# Reshaping a nanobody against dephospho-CoA kinase

The target was dephospho-CoA kinase from Muribaculaceae: MASRLIAITGGIGSGKSVVSRILKVMGYAVYDTDTQARRLMNQSADVKARLVACFGPEIYHNGLLNAPRLSQIVFGNNEALSCLNGIVHPAVRCDLRQWAGRCQSRYAFVETALLYESRLCDIVDSIWKVTAPLTTRVQRVMARNGLTEAEVLARIEAQAAEDRVNEKTHIIVNDGIEALLPQVMRLLK

The starting nanobody, numbered sequentially along its chain, was: QVQLVESGGGSVQAGGSLRLSCAASGSTLSNLNLAWFRQAPGKGREGVAVIIGGPHVSDAVKGRFTISQDNAKNTLYLQMNSLKPEDTAMYYCAAEDKDEKSFLQSFRMNFDYWGQGTQVTVSS

Computed backbone of the complex, before any changes:
Amino acid sequence: MASRLIAITGGIGSGKSVVSRILKVMGYAVYDTDTQARRLMNQSADVKARLVACFGPEIYHNGLLNAPRLSQIVFGNNEALSCLNGIVHPAVRCDLRQWAGRCQSRYAFVETALLYESRLCDIVDSIWKVTAPLTTRVQRVMARNGLTEAEVLARIEAQAAEDRVNEKTHIIVNDGIEALLPQVMRLLK
Amino acid sequence: QVQLVESGGGSVQAGGSLRLSCAASGSTLSNLNLAWFRQAPGKGREGVAVIIGGPHVSDAVKGRFTISQDNAKNTLYLQMNSLKPEDTAMYYCAAEDKDEKSFLQSFRMNFDYWGQGTQVTVSS
Repeated sequence: MASRLIAITGGIGSGKSVVSRILKVMGYAVYDTDTQARRLMNQSADVKARLVACFGPEIYHNGLLNAPRLSQIVFGNNEALSCLNGIVHPAVRCDLRQWAGRCQSRYAFVETALLYESRLCDIVDSIWKVTAPLTTRVQRVMARNGLTEAEVLARIEAQAAEDRVNEKTHIIVNDGIEALLPQVMRLLK
Repeated sequence: QVQLVESGGGSVQAGGSLRLSCAASGSTLSNLNLAWFRQAPGKGREGVAVIIGGPHVSDAVKGRFTISQDNAKNTLYLQMNSLKPEDTAMYYCAAEDKDEKSFLQSFRMNFDYWGQGTQVTVSS
């Protein structure tokens, strides 16, 4: 008996974190891929050893990842970036499976911005894609980050690889008009 | 709209120096991750220098090039010393917004803004 594993995804400004907060309030377990990737890179001996083998020991300082240094090393180097992703994405997938196997509820959720790149799409049973109208997303990001409209549009365009809908995908509309909770409740049935 | 305009390119003999400038408009440099790229004829574009958590240059130019920025002038610089003929290339200033990225996305720099480039030619 395994929990049904559901990905929560969405582009910048879609509000996917709001959906995650609703689910946490309802008592569901939500796996935050960013938090857990950071934990694995700082605390997993296997992940750390593999990263040091690719990038050298200087990416760690006092046992903690020097993220700016790692960013410098992969800068302009697709082979280095591929090595990084080839270590971290499988580690996250493995950790997610173990975490999901320990879940006792009917549903377990994973929040990710990198559903397809990380191949988490191959692990989950369904996908909840949180969407918002382009104008709403742009205004939210402009207000939140103090960016111009052009800057926000460029970032939205850069996320195109993750802007997909497949047969496992259910849409949650976060446009400020439709309530989120009824949509969540319908999908949980 | 962020716009980037490079200047300071030119021809120089091997061993010489040049300083490239990249004037930015439409955003302050403090809101941007900044880099220099170069592309030699018939080759792919390669990273030369970046400012992320401090200045960093590629191995090919280590000890010879220095990246810096002047926030008051909204200008990025590349100081190029001890130039070699293999440094001959079109040099581009590039920027991405320091927006909130997911932790894993932050290692993949997606430079959204590019200048038109400035030519550097180093003769032997």

All structures and binding effects described here were computed, and none was measured.

## CDR3 and the target helices around it

With Asp97Asn and Met109His adopted in the binder's CDR3, the target was predicted to be held more tightly. Asp97 had made no stable contact, whereas Asn97 lay against target Leu147 and hydrogen-bonded to Glu151, a carboxylate that probably suited an amide better than another acid. His109 kept the methionine's contact with target Phe75 and added a hydrogen bond to Ser71. Either change could have supplied the gain, and this mutant became the parent for the next.

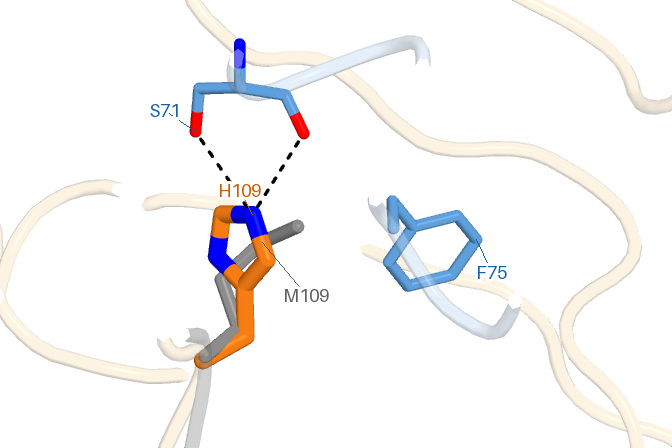
Met109His beside target Ser71 and Phe75, with the old side chain in gray, the new one in orange and target residues in blue. Dashes in these pictures mark polar contacts in a single prediction; the text counts only contacts that most of the models share.

Once the binder also carried Glu100Leu and Asn110Ile, its predicted affinity rose. Position 100 traded a salt bridge to target Arg155 for nonpolar contact with Ile12, Leu147 and that same arginine. Position 110 left target Ala158 and only grazed Arg155. Burial of the leucine seemed the likelier cause, although neither change was tested alone. Both were kept.

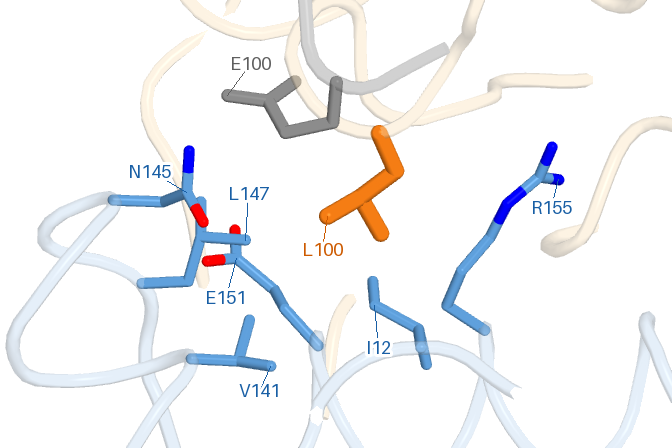
Glu100Leu among target Ile12, Leu147, Glu151 and Arg155.

The modelled interaction of the mutant combining Ser27Arg, Arg108Val and His109Met lost much of the parent's strength. In CDR1, Arg27 turned a hydrogen bond with target Glu151 into a salt bridge. However, Val108 gave up the salt bridge to target Glu117 for a contact with Leu81, and Met109 stayed on target Phe75 but lost Val74 and the hydrogen bonds to Ser71. These polar losses in CDR3 probably outweighed any gain, and the parent stood.

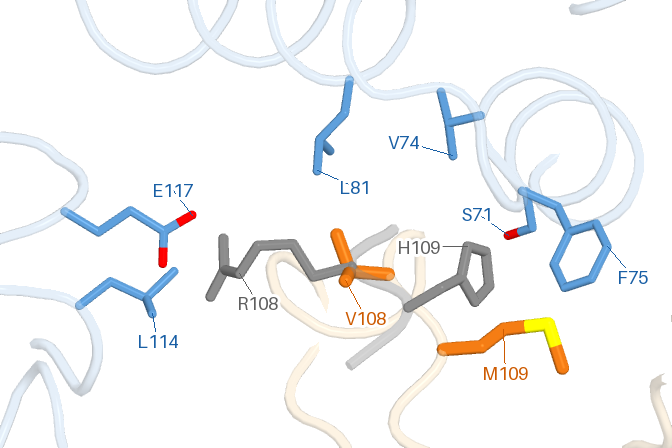
His109Met and Arg108Val with target Ser71, Phe75, Leu81 and Glu117.

Together, Leu100Asp, Phe107Tyr and Tyr113His were expected to weaken the complex greatly. Asp100 restored a salt bridge to target Arg155 at the expense of Ile12 and Leu147. Tyr107 brought a hydroxyl into the largely nonpolar site by target Leu70 and Leu84, gaining Val74 but losing Ala67, while position 113 moved from target Ala154 to a hydrogen bond with Glu151. Placing polar groups against greasy surfaces may have been the cost. None of these changes was kept.

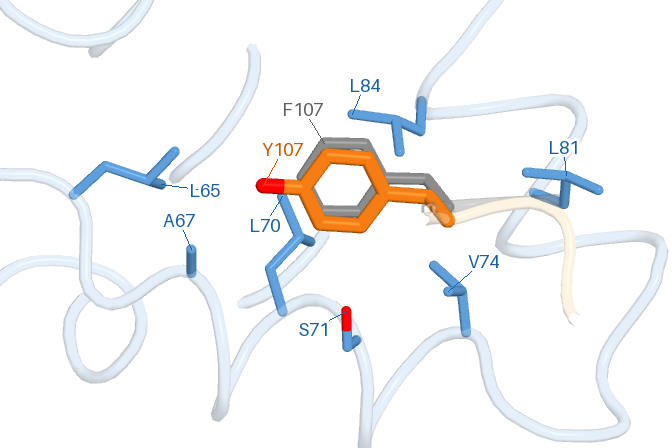
Phe107Tyr among target Ala67, Leu70, Ser71, Val74 and Leu84.

The Asp99Lys mutant appeared, in the prediction, to bind more strongly than the parent, and replaced it. Asp99 had only brushed target Asn145 and the lysine found no lasting partner, so direct contacts did not explain the gain. Elsewhere, binder Phe107 reached target Met41, and binder Arg108 formed hydrogen bonds to target Asn85 and His89. The effect may have come through the loop's charge or conformation.

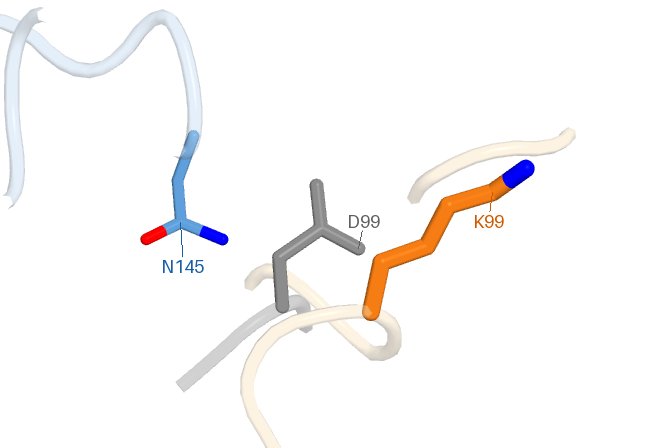
Asp99Lys near target Asn145.

## The loops facing target Asp34 to Phe75

With Ile52Leu in CDR2, the computed hold on the target became weaker. Leucine preserved the contacts with target Ser71 and Gln72, including the backbone hydrogen bond, but no longer touched Pro68. Since the two side chains are the same size, the position of the branch probably mattered against this helix. Ile52 stayed.

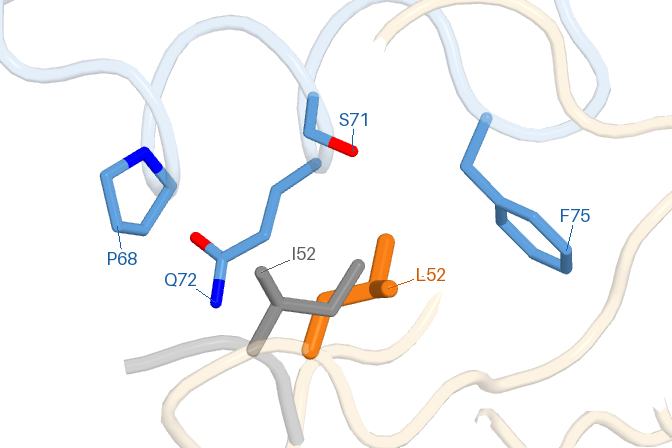
Ile52Leu alongside target Pro68, Ser71, Gln72 and Phe75.

When the binder carried Ala35Val and Phe103Ile, its predicted affinity fell steeply. In CDR1, Val35 met target Phe75 as the alanine had. In CDR3, Phe103 had spread across target Ala37, Arg38, Met41 and Leu65, whereas isoleucine reached only Asp34 and Arg38, though its backbone still bonded to Asp34. Losing the broad ring was a plausible cause, but crowding at position 35 could have contributed. Both changes were dropped.

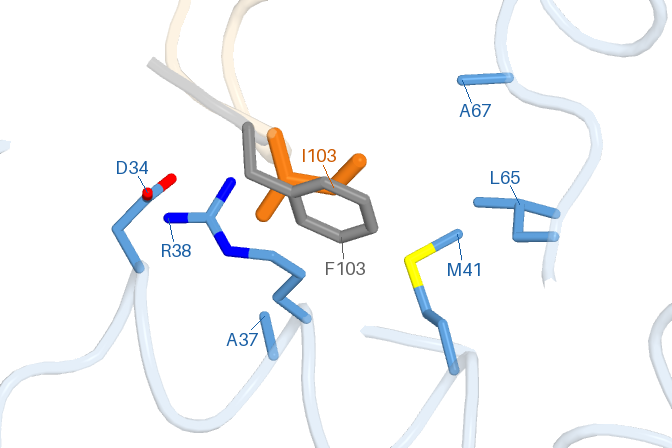
Phe103Ile with target Asp34, Ala37, Arg38, Met41 and Leu65.

Ser106Gln, in CDR3, was expected to strengthen the complex and was carried forward. Both residues bonded to target Ser71 through the backbone, leaving no clear explanation in the contacts. Binder Phe107 and Arg108 actually lost their recent links to target Met41, Asn85 and His89, which suggested that those were dispensable.

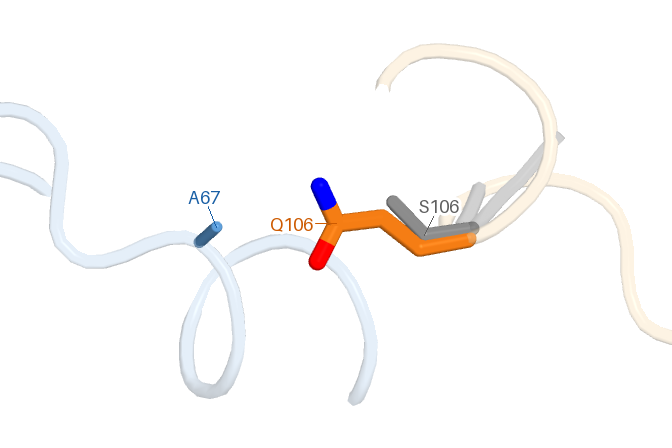
Ser106Gln near target Ala67.

The modelled interaction of the mutant with Phe107Met and Asp112Phe lost strength against the parent. Met107 touched the same target residues as the ring had: Ala67, Leu70, Ser71 and Leu84. Phe112 removed a negative charge near target Glu151 and lay along Ala154, Arg155 and Ala158, but sacrificed the salt bridge to Arg155. Either that loss or the more flexible methionine could have been responsible, and neither change was retained.

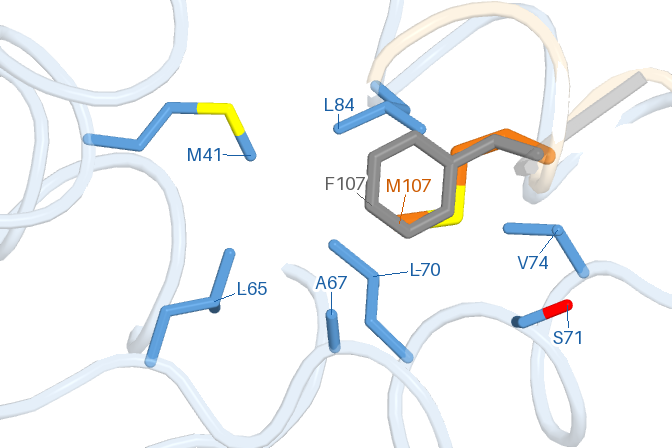
Phe107Met among target Ala67, Leu70, Ser71 and Leu84.

With Ala35Thr alone, the target was predicted to be held more weakly. Threonine still touched target Phe75, but in CDR2, Ile52 lost target Pro68 and His56 lost its hydrogen bond to the target's Gln72 backbone. A larger, branched residue beside Phe75 may have nudged the helix out of place. Alanine was kept.

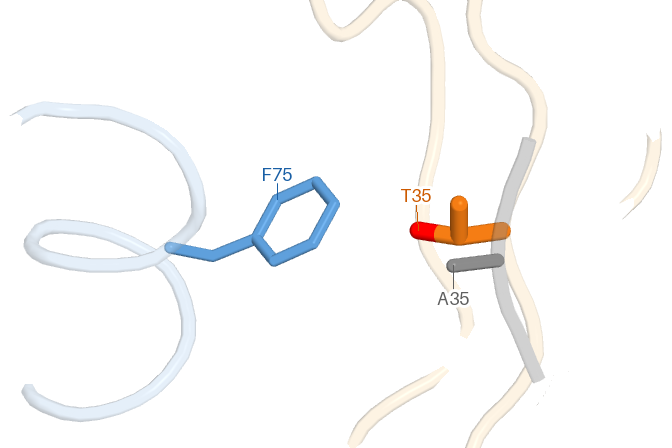
Ala35Thr beside target Phe75.

Given Phe103Ser, the binder's computed affinity dropped sharply. Serine hydrogen-bonded to the backbone of target Asp34 and touched Arg38, but abandoned Ala37, Met41 and Leu65. This single change isolated the importance of Phe103, whose ring apparently covered a hydrophobic patch that a small polar residue could not. The parent was unchanged.

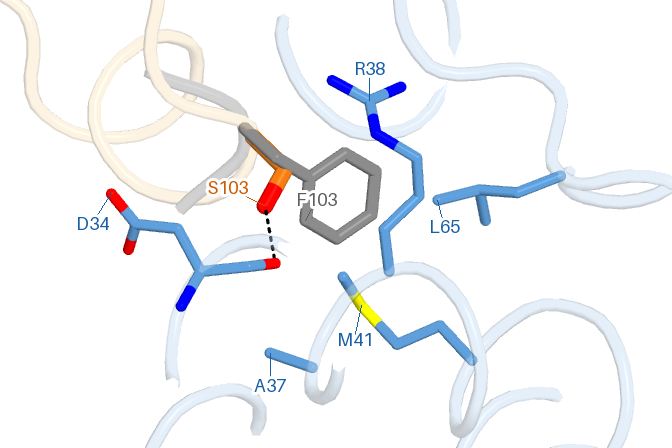
Phe103Ser with target Asp34, Ala37, Arg38, Met41 and Leu65.

## Around target Gln72 and Phe75

Val50Met, in CDR2, was expected to weaken the complex. The longer side chain kept target Phe75 and added Gln72, but its neighbors paid: binder Ile52 lost its packing against target Ser71 and Gln72, and binder His56 its hydrogen bond to target Arg69. Methionine seemed to disturb more than it added, so valine remained.

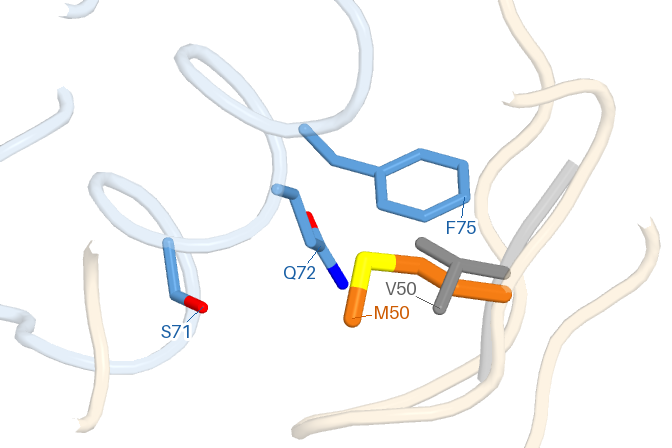
Val50Met next to target Ser71, Gln72 and Phe75.

The mutant pairing Phe107Met with Phe111Thr appeared in the model to bind less strongly than the parent, and was set aside. Met107 again reproduced the ring's contacts, while Thr111 lost touch with target Phe75. New contacts from framework Phe37 and Gly47 to target Gly76 evidently did not compensate. Uncovering Phe75 was a reasonable explanation, although both mutants containing Met107 had fared worse.

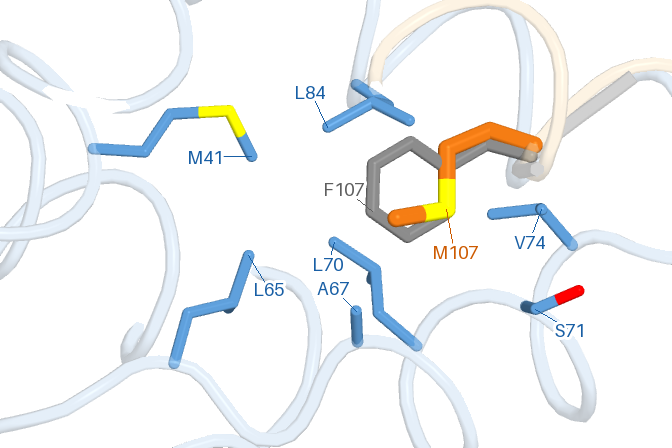
Phe107Met with target Ala67, Leu70, Ser71, Val74 and Leu84.

With Leu32Tyr, Gly54Ser and His56Tyr, the predicted grip on the target tightened. In CDR1, Tyr32 hydrogen-bonded to target Glu151, where leucine had made no stable contact. In CDR2, Ser54 kept the backbone bond to target Gln72 and added one through its hydroxyl. Tyr56 gave up the histidine's hydrogen bonds to target Arg69 and Gln72, but extended its packing from Gln72 to Ile73. All three were carried forward, their separate contributions unresolved.

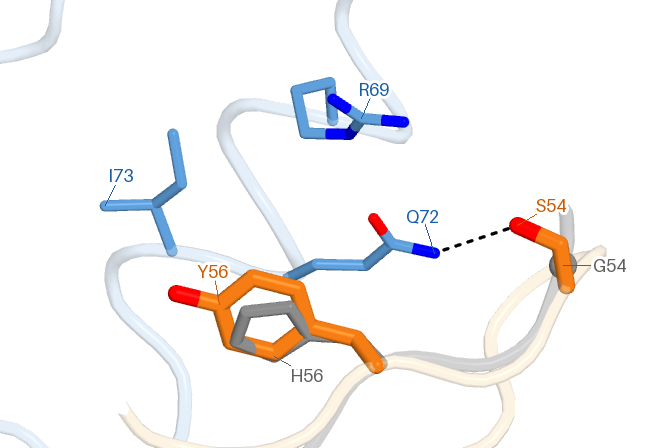
His56Tyr and Gly54Ser alongside target Arg69, Gln72 and Ile73.

When the binder carried Ala35Trp, its predicted affinity fell far below the parent's, and the change was rejected. Tryptophan touched target Phe75, as alanine had, and binder Tyr56 now did too, but binder Phe111 lost that contact. As with threonine, and possibly valine, extra bulk seemed to intrude on the space that received the target's ring.

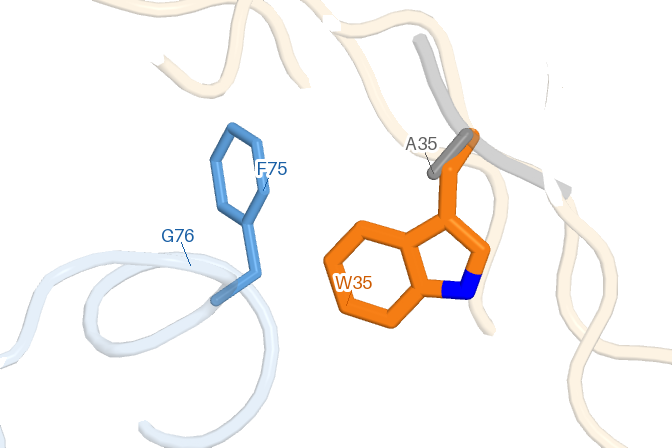
Ala35Trp beside target Phe75 and Gly76.

## The interface as a whole

The best design combined Leu32Tyr, Gly54Ser, His56Tyr, Asp97Asn, Asp99Lys, Glu100Leu, Ser106Gln, Met109His and Asn110Ile. It was predicted to bind far better than the starting nanobody, with a confidently modelled interface.

Its sequence was: QVQLVESGGGSVQAGGSLRLSCAASGSTLSNYNLAWFRQAPGKGREGVAVIIGSPYVSDAVKGRFTISQDNAKNTLYLQMNSLKPEDTAMYYCAAENKKLKSFLQQFRHIFDYWGQGTQVTVSS

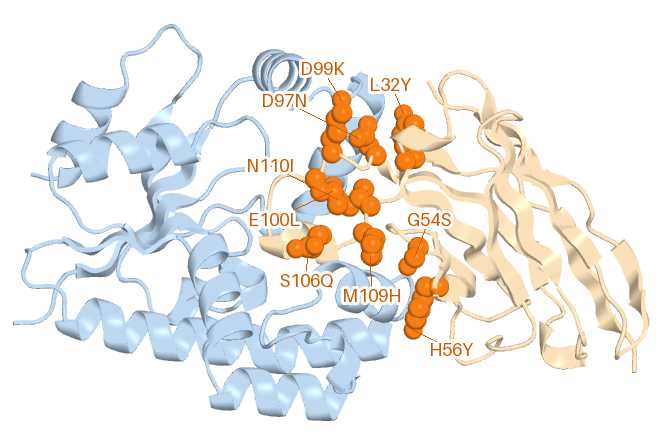
The whole final complex, with the target in pale blue, the binder in pale orange and side chains that differ from the start as orange spheres.

The predictions favored a CDR3 with hydrophobic anchors: Phe103 over target Met41 and Leu65, probably Phe107 against target Leu70 and Leu84, and probably Leu100 by target Ile12 and Leu147. The target's own Phe75 was best received by a small Ala35 alongside binder Phe37, Val50, His109 and Phe111, with Ile52 and Tyr56 lying along the same target helix.

Around these, the favored designs offered matched polar partners: His109 for target Ser71, Ser54 for Gln72, Arg108 for Glu117, Asp112 for Arg155, and the neutral donors Tyr32 and Asn97 for Glu151. Those preferences came from grouped changes and were less certain individually, whereas Lys99 and Gln106 each helped alone without an evident contact to explain it. The predictions argued against enlarging binder positions 35 or 50, moving the branch at 52 or removing the ring at 103, and, more tentatively, against making the other anchors polar or trading away the salt bridges at 108 and 112.